# A nanobody against a dinoflagellate protein-tyrosine-phosphatase

The target is a protein-tyrosine-phosphatase from Dinophyceae: MLSWCKRACFEDDGVHYLRVPVRDEQGADLLTHLGDAVDFIDSALAAGGVVLVHCKHGQSRSASVVAAWLMKANGWNPQQSLAHLKHCRPRVSPNCGFLRQLELFYESLS

The starting nanobody, numbered sequentially rather than by an antibody scheme: EVQLVESGGGLVQPGGSLRLSCTTSTSLSSIKLVGWYRQAPGKQRELVASISSRGRLFYADSMKGRFTISRDNARNTVFLEMNNLTTEDTAVYYCNAIVRKRRYSFYEYWGQGTQVTVSS

All structures and outcomes described here are computational predictions for the binding interface, and none has been measured.

## The CDR1 and CDR3 contacts

The first candidate carries Phe106→Tyr in the binder's CDR3, and its predicted binding is weaker than that of the running best, the starting design. The phenylalanine rests against the target's Leu31, Leu104 and Ser108. Tyrosine keeps the ring and adds a hydroxyl, which can be costly to bury without a partner. The variant has no reliable modelled pose, however, so the cause remains open.

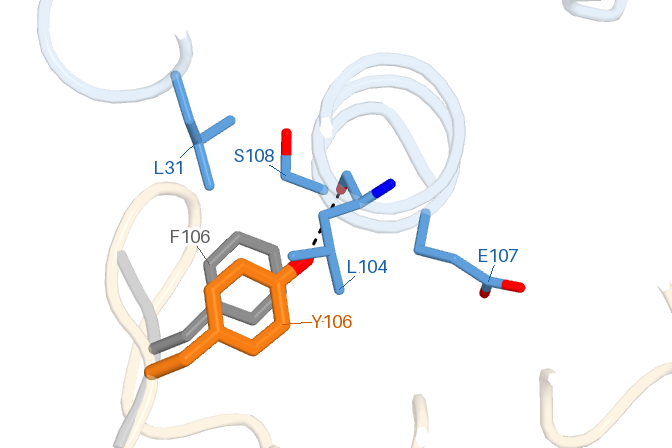
Phe106→Tyr beside the target's Leu31, Leu104, Glu107 and Ser108, with the old side chain in gray, the new one in orange and target residues in blue. Here and below, any dashes link polar atoms that lie close in one sampled model; the discussion ignores those that don't recur across predictions.

For Leu33→Asn, in CDR1, the predicted verdict is that binding is destabilized. The binder's leucine lies against Arg100 and Leu104 of the target. No dependable arrangement emerges for asparagine, whose polar amide is plausibly a poor substitute for a hydrocarbon surface next to a target leucine.

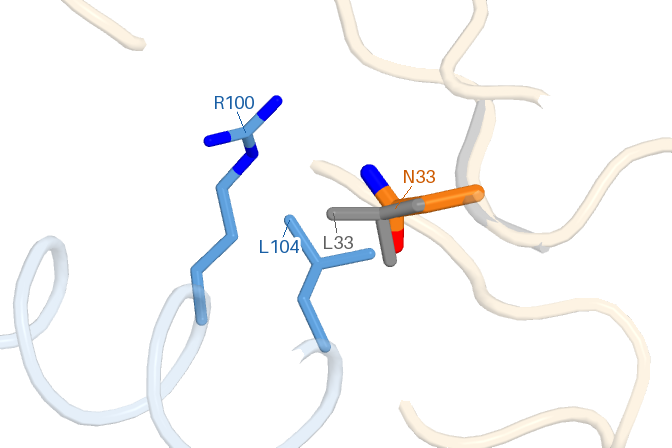
Leu33→Asn laid onto the earlier design's pose, with the target's Arg100 and Leu104.

The Tyr104→Thr variant underperforms the running best in predicted binding. This CDR3 tyrosine covers the target's Gly35 and Phe105, where the glycine's lack of a side chain may leave room for a broad ring. Threonine is probably too short to do the same, and the complex cannot be placed with confidence.

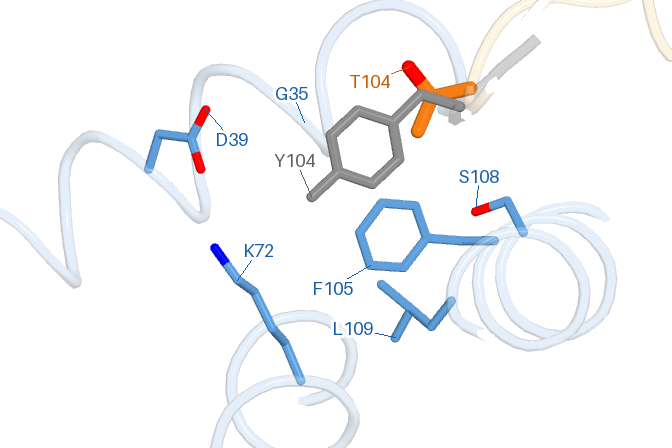
Tyr104→Thr with nearby target residues, including Gly35, Phe105 and Ser108.

When introduced at the same position, Tyr104→Leu is predicted to impair binding. Leucine offers more nonpolar surface than threonine, yet its pose is also uncertain. Together, the two results suggest that the target's Gly35 and Phe105 suit the reach and flat face of the binder's tyrosine.

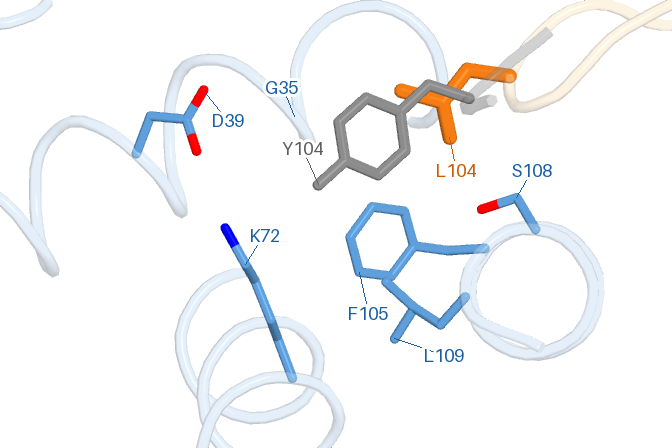
Tyr104→Leu with nearby target residues, including Gly35, Phe105 and Ser108.

The next candidate, Phe106→Ser, has weaker computed binding than the running best. It replaces the ring that meets the target's Leu31, Leu104 and Ser108 with a small polar group, and yields no trustworthy pose. A likely explanation is that serine leaves the two leucines uncovered.

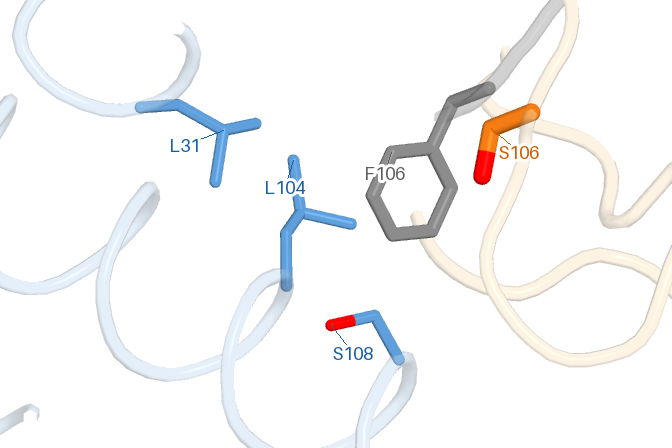
Phe106→Ser laid onto the earlier design's pose, with the target's Leu31, Leu104 and Ser108.

## The CDR2 contacts

Phe58→Gly, in CDR2, is predicted to destabilize binding. The binder's phenylalanine lies along a target helix, touching Leu99, Arg100 and Glu103. Glycine removes the whole side chain and allows the backbone more freedom. Either effect could contribute, since the model settles on no clear complex.

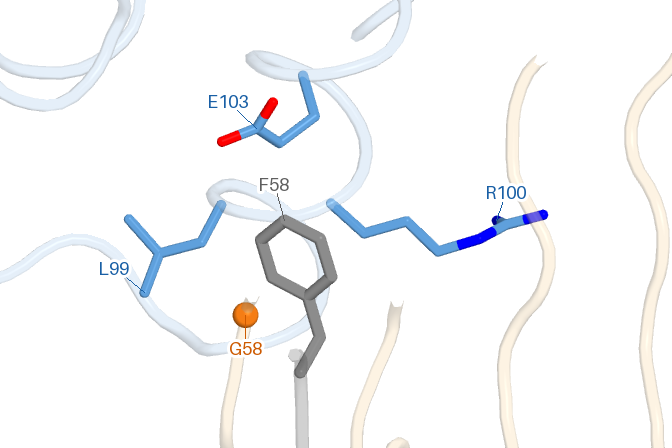
Phe58→Gly with the target's Leu99, Arg100 and Glu103.

The modelled binding of Phe58→Tyr falls short of the running best. Here the ring that contacts the target's Leu99, Arg100 and Glu103 survives, but the pose is still unreliable. The added hydroxyl may make the side chain too long or too polar for this site.

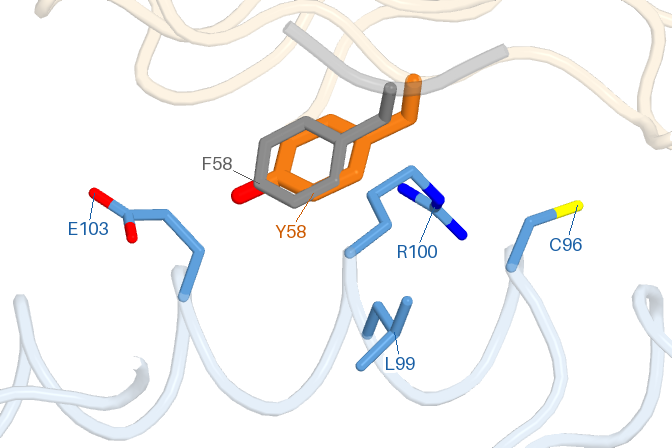
Phe58→Tyr with the target's Cys96, Leu99, Arg100 and Glu103.

Introducing Ser50→Asn into CDR2 impairs predicted binding. The serine only grazes the target's Arg100, so the loss of its contact explains little. A larger amide might crowd the arginine or neighbouring binder residues, but there is no credible pose in which to check this.

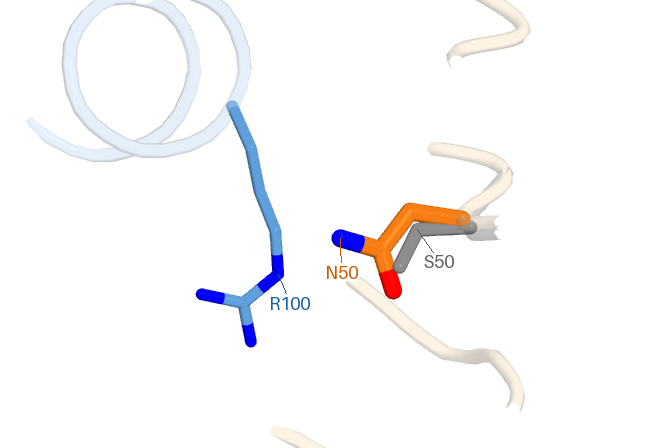
Ser50→Asn laid onto the earlier design's pose, with the target's Arg100.

With Arg54→Lys, expected binding is weaker than that of the running best. This CDR2 arginine forms salt bridges with the target's Glu103 and Glu107 and leans on the target's Tyr106. Lysine preserves the charge but lacks the broad guanidinium group, which may be what allows both glutamates to be engaged at once. Its placement is unresolved, and the starting design remains the running best.

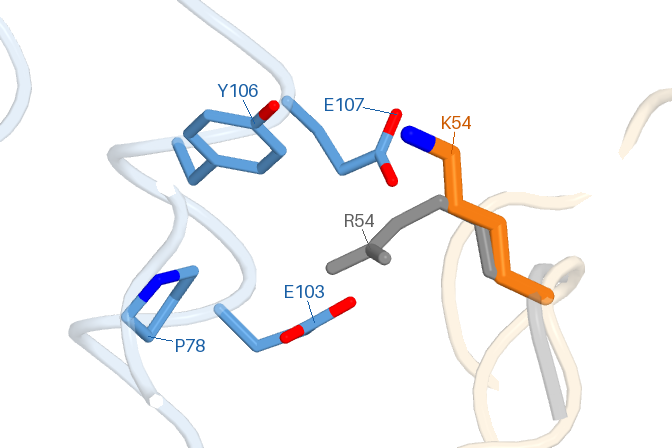
Arg54→Lys laid onto the earlier design's pose, with the target's Pro78, Glu103, Tyr106 and Glu107.

## CDR3 around the target's Arg100 and Leu104

Ile98→Pro, in CDR3, is predicted to stabilize binding, and it becomes the running best. Both side chains contact the target's Leu104, so the differences lie elsewhere. The binder's Glu108 gains a salt bridge to the target's Arg100, and the backbone of its framework residue Leu47 gains a hydrogen bond to the target's Gln26.

In CDR2, Arg56 takes over from Arg54 in pairing with the target's Glu103. The binder's Ser52 loses its hydrogen bond to that glutamate, and Phe58 loses contact with the target's Arg100. Proline restricts the backbone, and it may hold CDR3 in a shape that seats the whole nanobody more favorably.

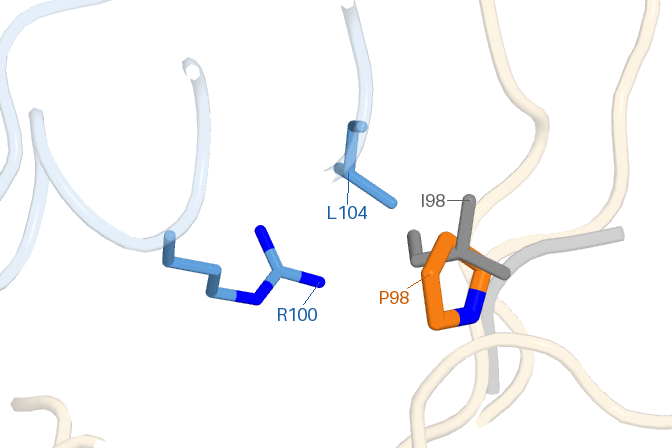
Ile98→Pro with the target's Arg100 and Leu104.

The Glu108→Trp variant, built on this proline design, underperforms the running best by a wide margin in predicted binding. It replaces the CDR3 carboxylate that pairs with the target's Arg100 by a bulky, uncharged ring, and no convincing pose results. The salt bridge probably matters, although its loss cannot be separated from the added bulk.

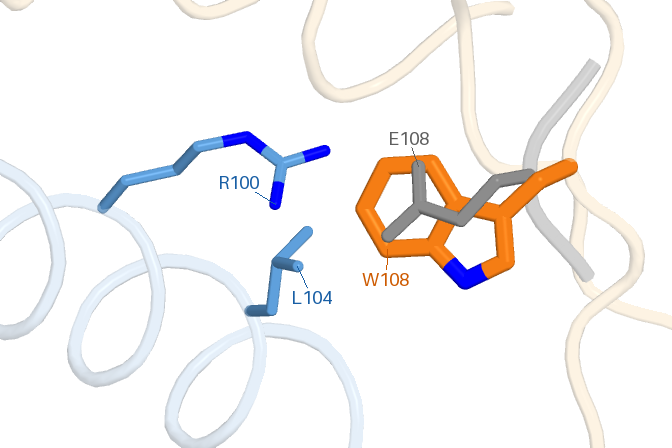
Glu108→Trp laid onto the earlier design's pose, with the target's Arg100 and Leu104.

Phe106→Leu is predicted to impair binding severely. In the running best, the binder's phenylalanine contacts the target's Leu31 and Leu104. Leucine is also hydrophobic, but it is smaller and not flat, and its position cannot be modelled reliably. Nonpolar character alone appears insufficient here.

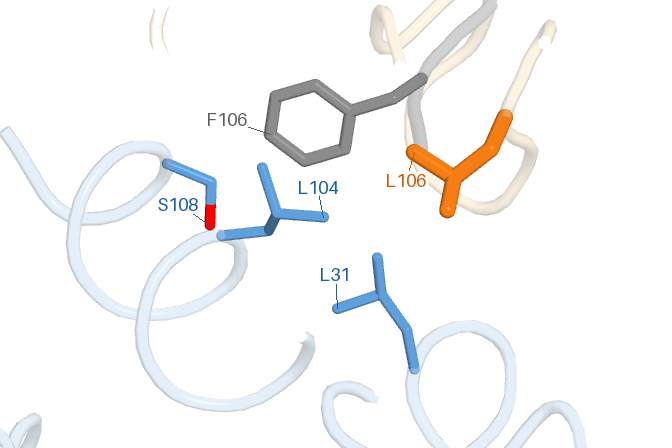
Phe106→Leu with the target's Leu31, Leu104 and Ser108.

Phe106→Tyr is next assessed in the proline design, where its predicted binding is stronger than that of the running best, and it is carried forward. The ring keeps its contacts with the target's Leu31 and Leu104, and the tyrosine adds a hydrogen bond to the backbone of that Leu104.

The same mutation was unfavorable in the starting design, and the two backgrounds differ only at binder position 98. The proline may therefore position the ring so that its hydroxyl finds a partner. A mutation's predicted effect can reverse when another part of its loop changes.

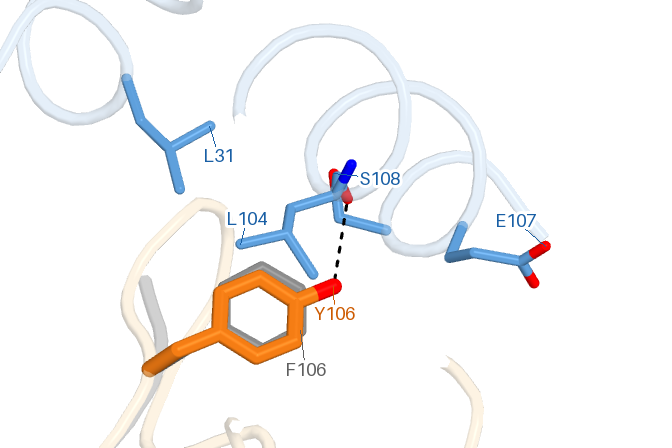
Phe106→Tyr in the Pro98 design, with the target's Leu31, Leu104, Glu107 and Ser108.

For Pro98→Gly, the predicted verdict is strongly destabilizing. The proline rests on the target's Leu104, which glycine scarcely reaches. The binder also loses the contacts of Lys32 with the target's Glu107 and of Leu33 with the target's Arg100, along with the Leu47 hydrogen bond to Gln26.

New contacts form, from the binder's Leu33, Ser52 and Arg54 to the target's Glu103, Glu107 and Ser110 respectively, but they evidently do not compensate. Taken with the isoleucine result, this suggests that position 98 benefits from both nonpolar contact and a constrained backbone.

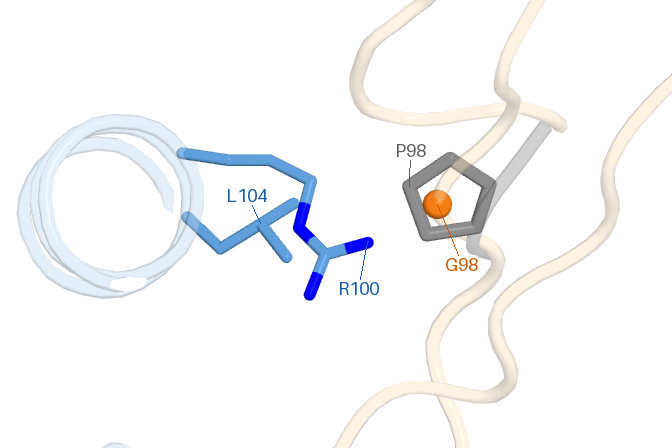
Pro98→Gly with the target's Arg100 and Leu104.

The computed binding of Tyr106→Met lags far behind the running best. Methionine still touches the target's Leu31 and Leu104, but the backbone hydrogen bond disappears and the pose shifts. The binder's Arg56 loses its packing and salt bridge with the target's Glu103, and its Tyr104 leaves the target's Ser108, while Phe58 regains contact with the target's Arg100. As with serine and leucine, the result suggests that a rigid ring at this position helps to set the binder's orientation.

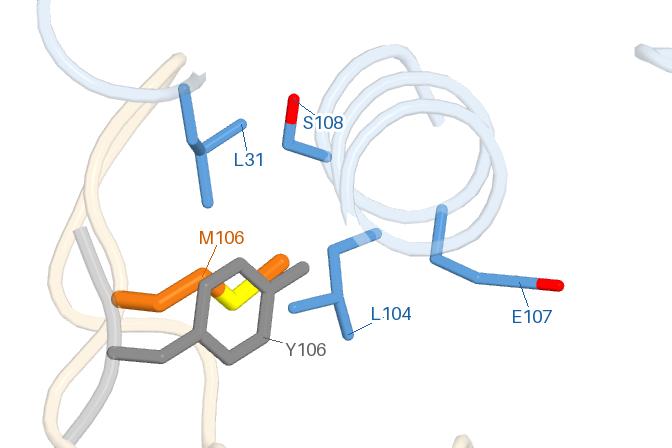
Tyr106→Met with the target's Leu31, Leu104, Glu107 and Ser108.

## CDR2 beside the target's Leu99

When introduced into the design bearing Pro98 and Tyr106, Phe58→Trp impairs predicted binding. The phenylalanine contacts the target's Leu99 and Glu103, whereas tryptophan contacts Cys96 and Leu99. The binder's Arg54 gains contact with the target's Tyr106, but its Leu47 loses both the Gln26 hydrogen bond and contact with Cys96, and Ser52 leaves Glu103. The larger ring may reach the cysteine at the expense of the neighbouring framework.

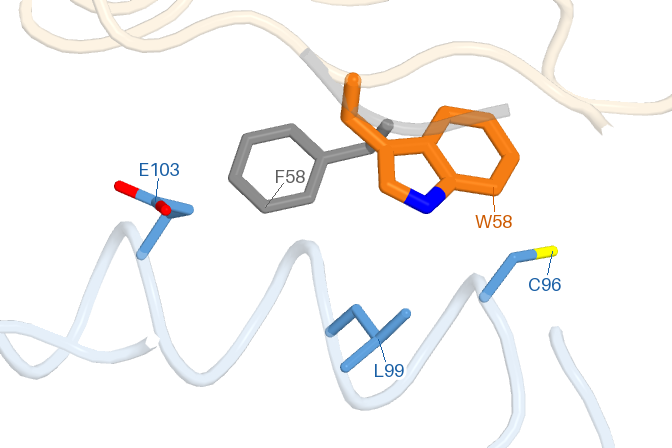
Phe58→Trp with the target's Cys96, Leu99 and Glu103.

The Phe58→Ile variant is predicted to bind far more strongly than the running best, and it is retained. Isoleucine keeps contact with the target's Leu99, gives up Glu103, and adds Cys96 and Arg100. Elsewhere, the binder's Tyr106 gains a hydrogen bond to the target's Ser108, and its Arg103 no longer sits close to the target's similarly charged Lys72, although Ser52 loses contact with Glu103. Since glycine, tyrosine and tryptophan all fared worse than phenylalanine, the site seems to suit a compact hydrophobic side chain that fills it without crowding.

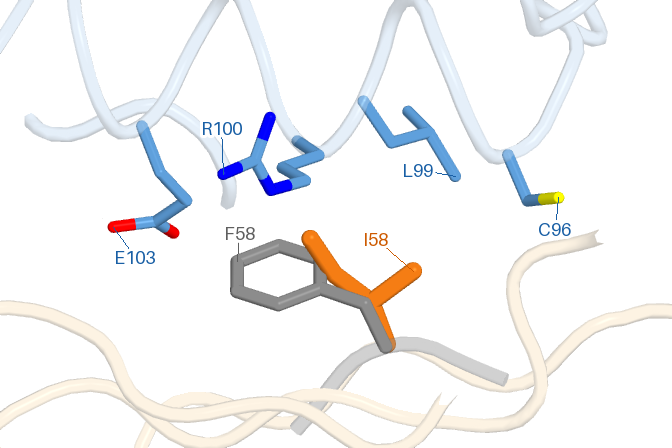
Phe58→Ile with the target's Cys96, Leu99, Arg100 and Glu103.

## The interface as a whole

The best design combines Ile98→Pro, Phe106→Tyr and Phe58→Ile. Its predicted binding is far stronger than that of the starting nanobody, and its interface is modelled with confidence.

Its sequence is: EVQLVESGGGLVQPGGSLRLSCTTSTSLSSIKLVGWYRQAPGKQRELVASISSRGRLIYADSMKGRFTISRDNARNTVFLEMNNLTTEDTAVYYCNAPVRKRRYSYYEYWGQGTQVTVSS

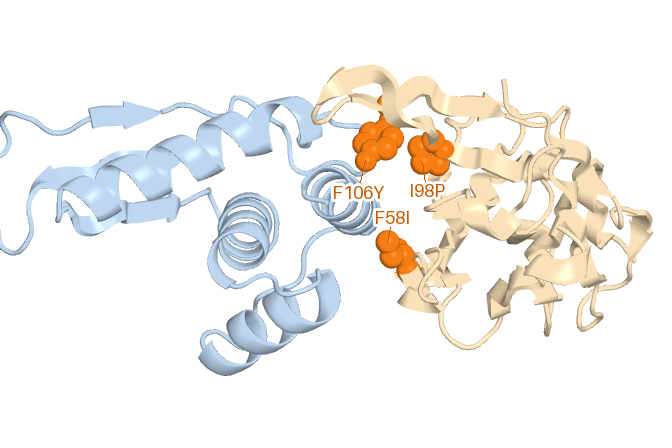
The whole final complex, with the target in pale blue, the binder in pale orange and the side chains that differ from the start as orange spheres.

The predictions favor a binder that surrounds the target's Leu104 with nonpolar surface, supplied here by Leu33, Pro98 and Tyr106. Binder position 106 needs an aromatic ring, with tyrosine preferred once Pro98 is present. Tyrosine is also favored at binder position 104, over the target's Gly35 and Phe105, while position 58 does best with a compact hydrophobic residue against the target's Cys96, Leu99 and Arg100.

Polar partners complete the modelled interface. The target's Arg100 pairs with the binder's Glu108 and hydrogen-bonds to Tyr37 and Asn96, and the target's Glu103 pairs with Arg56. Of these binder residues, only Glu108 was mutated.

The predictions argue against glycine at binder positions 58 and 98, larger aromatics at 58, smaller nonaromatic residues at 104 and 106, and tryptophan in place of Glu108. In the starting background, they also disfavor asparagine at 33 or 50 and lysine at 54.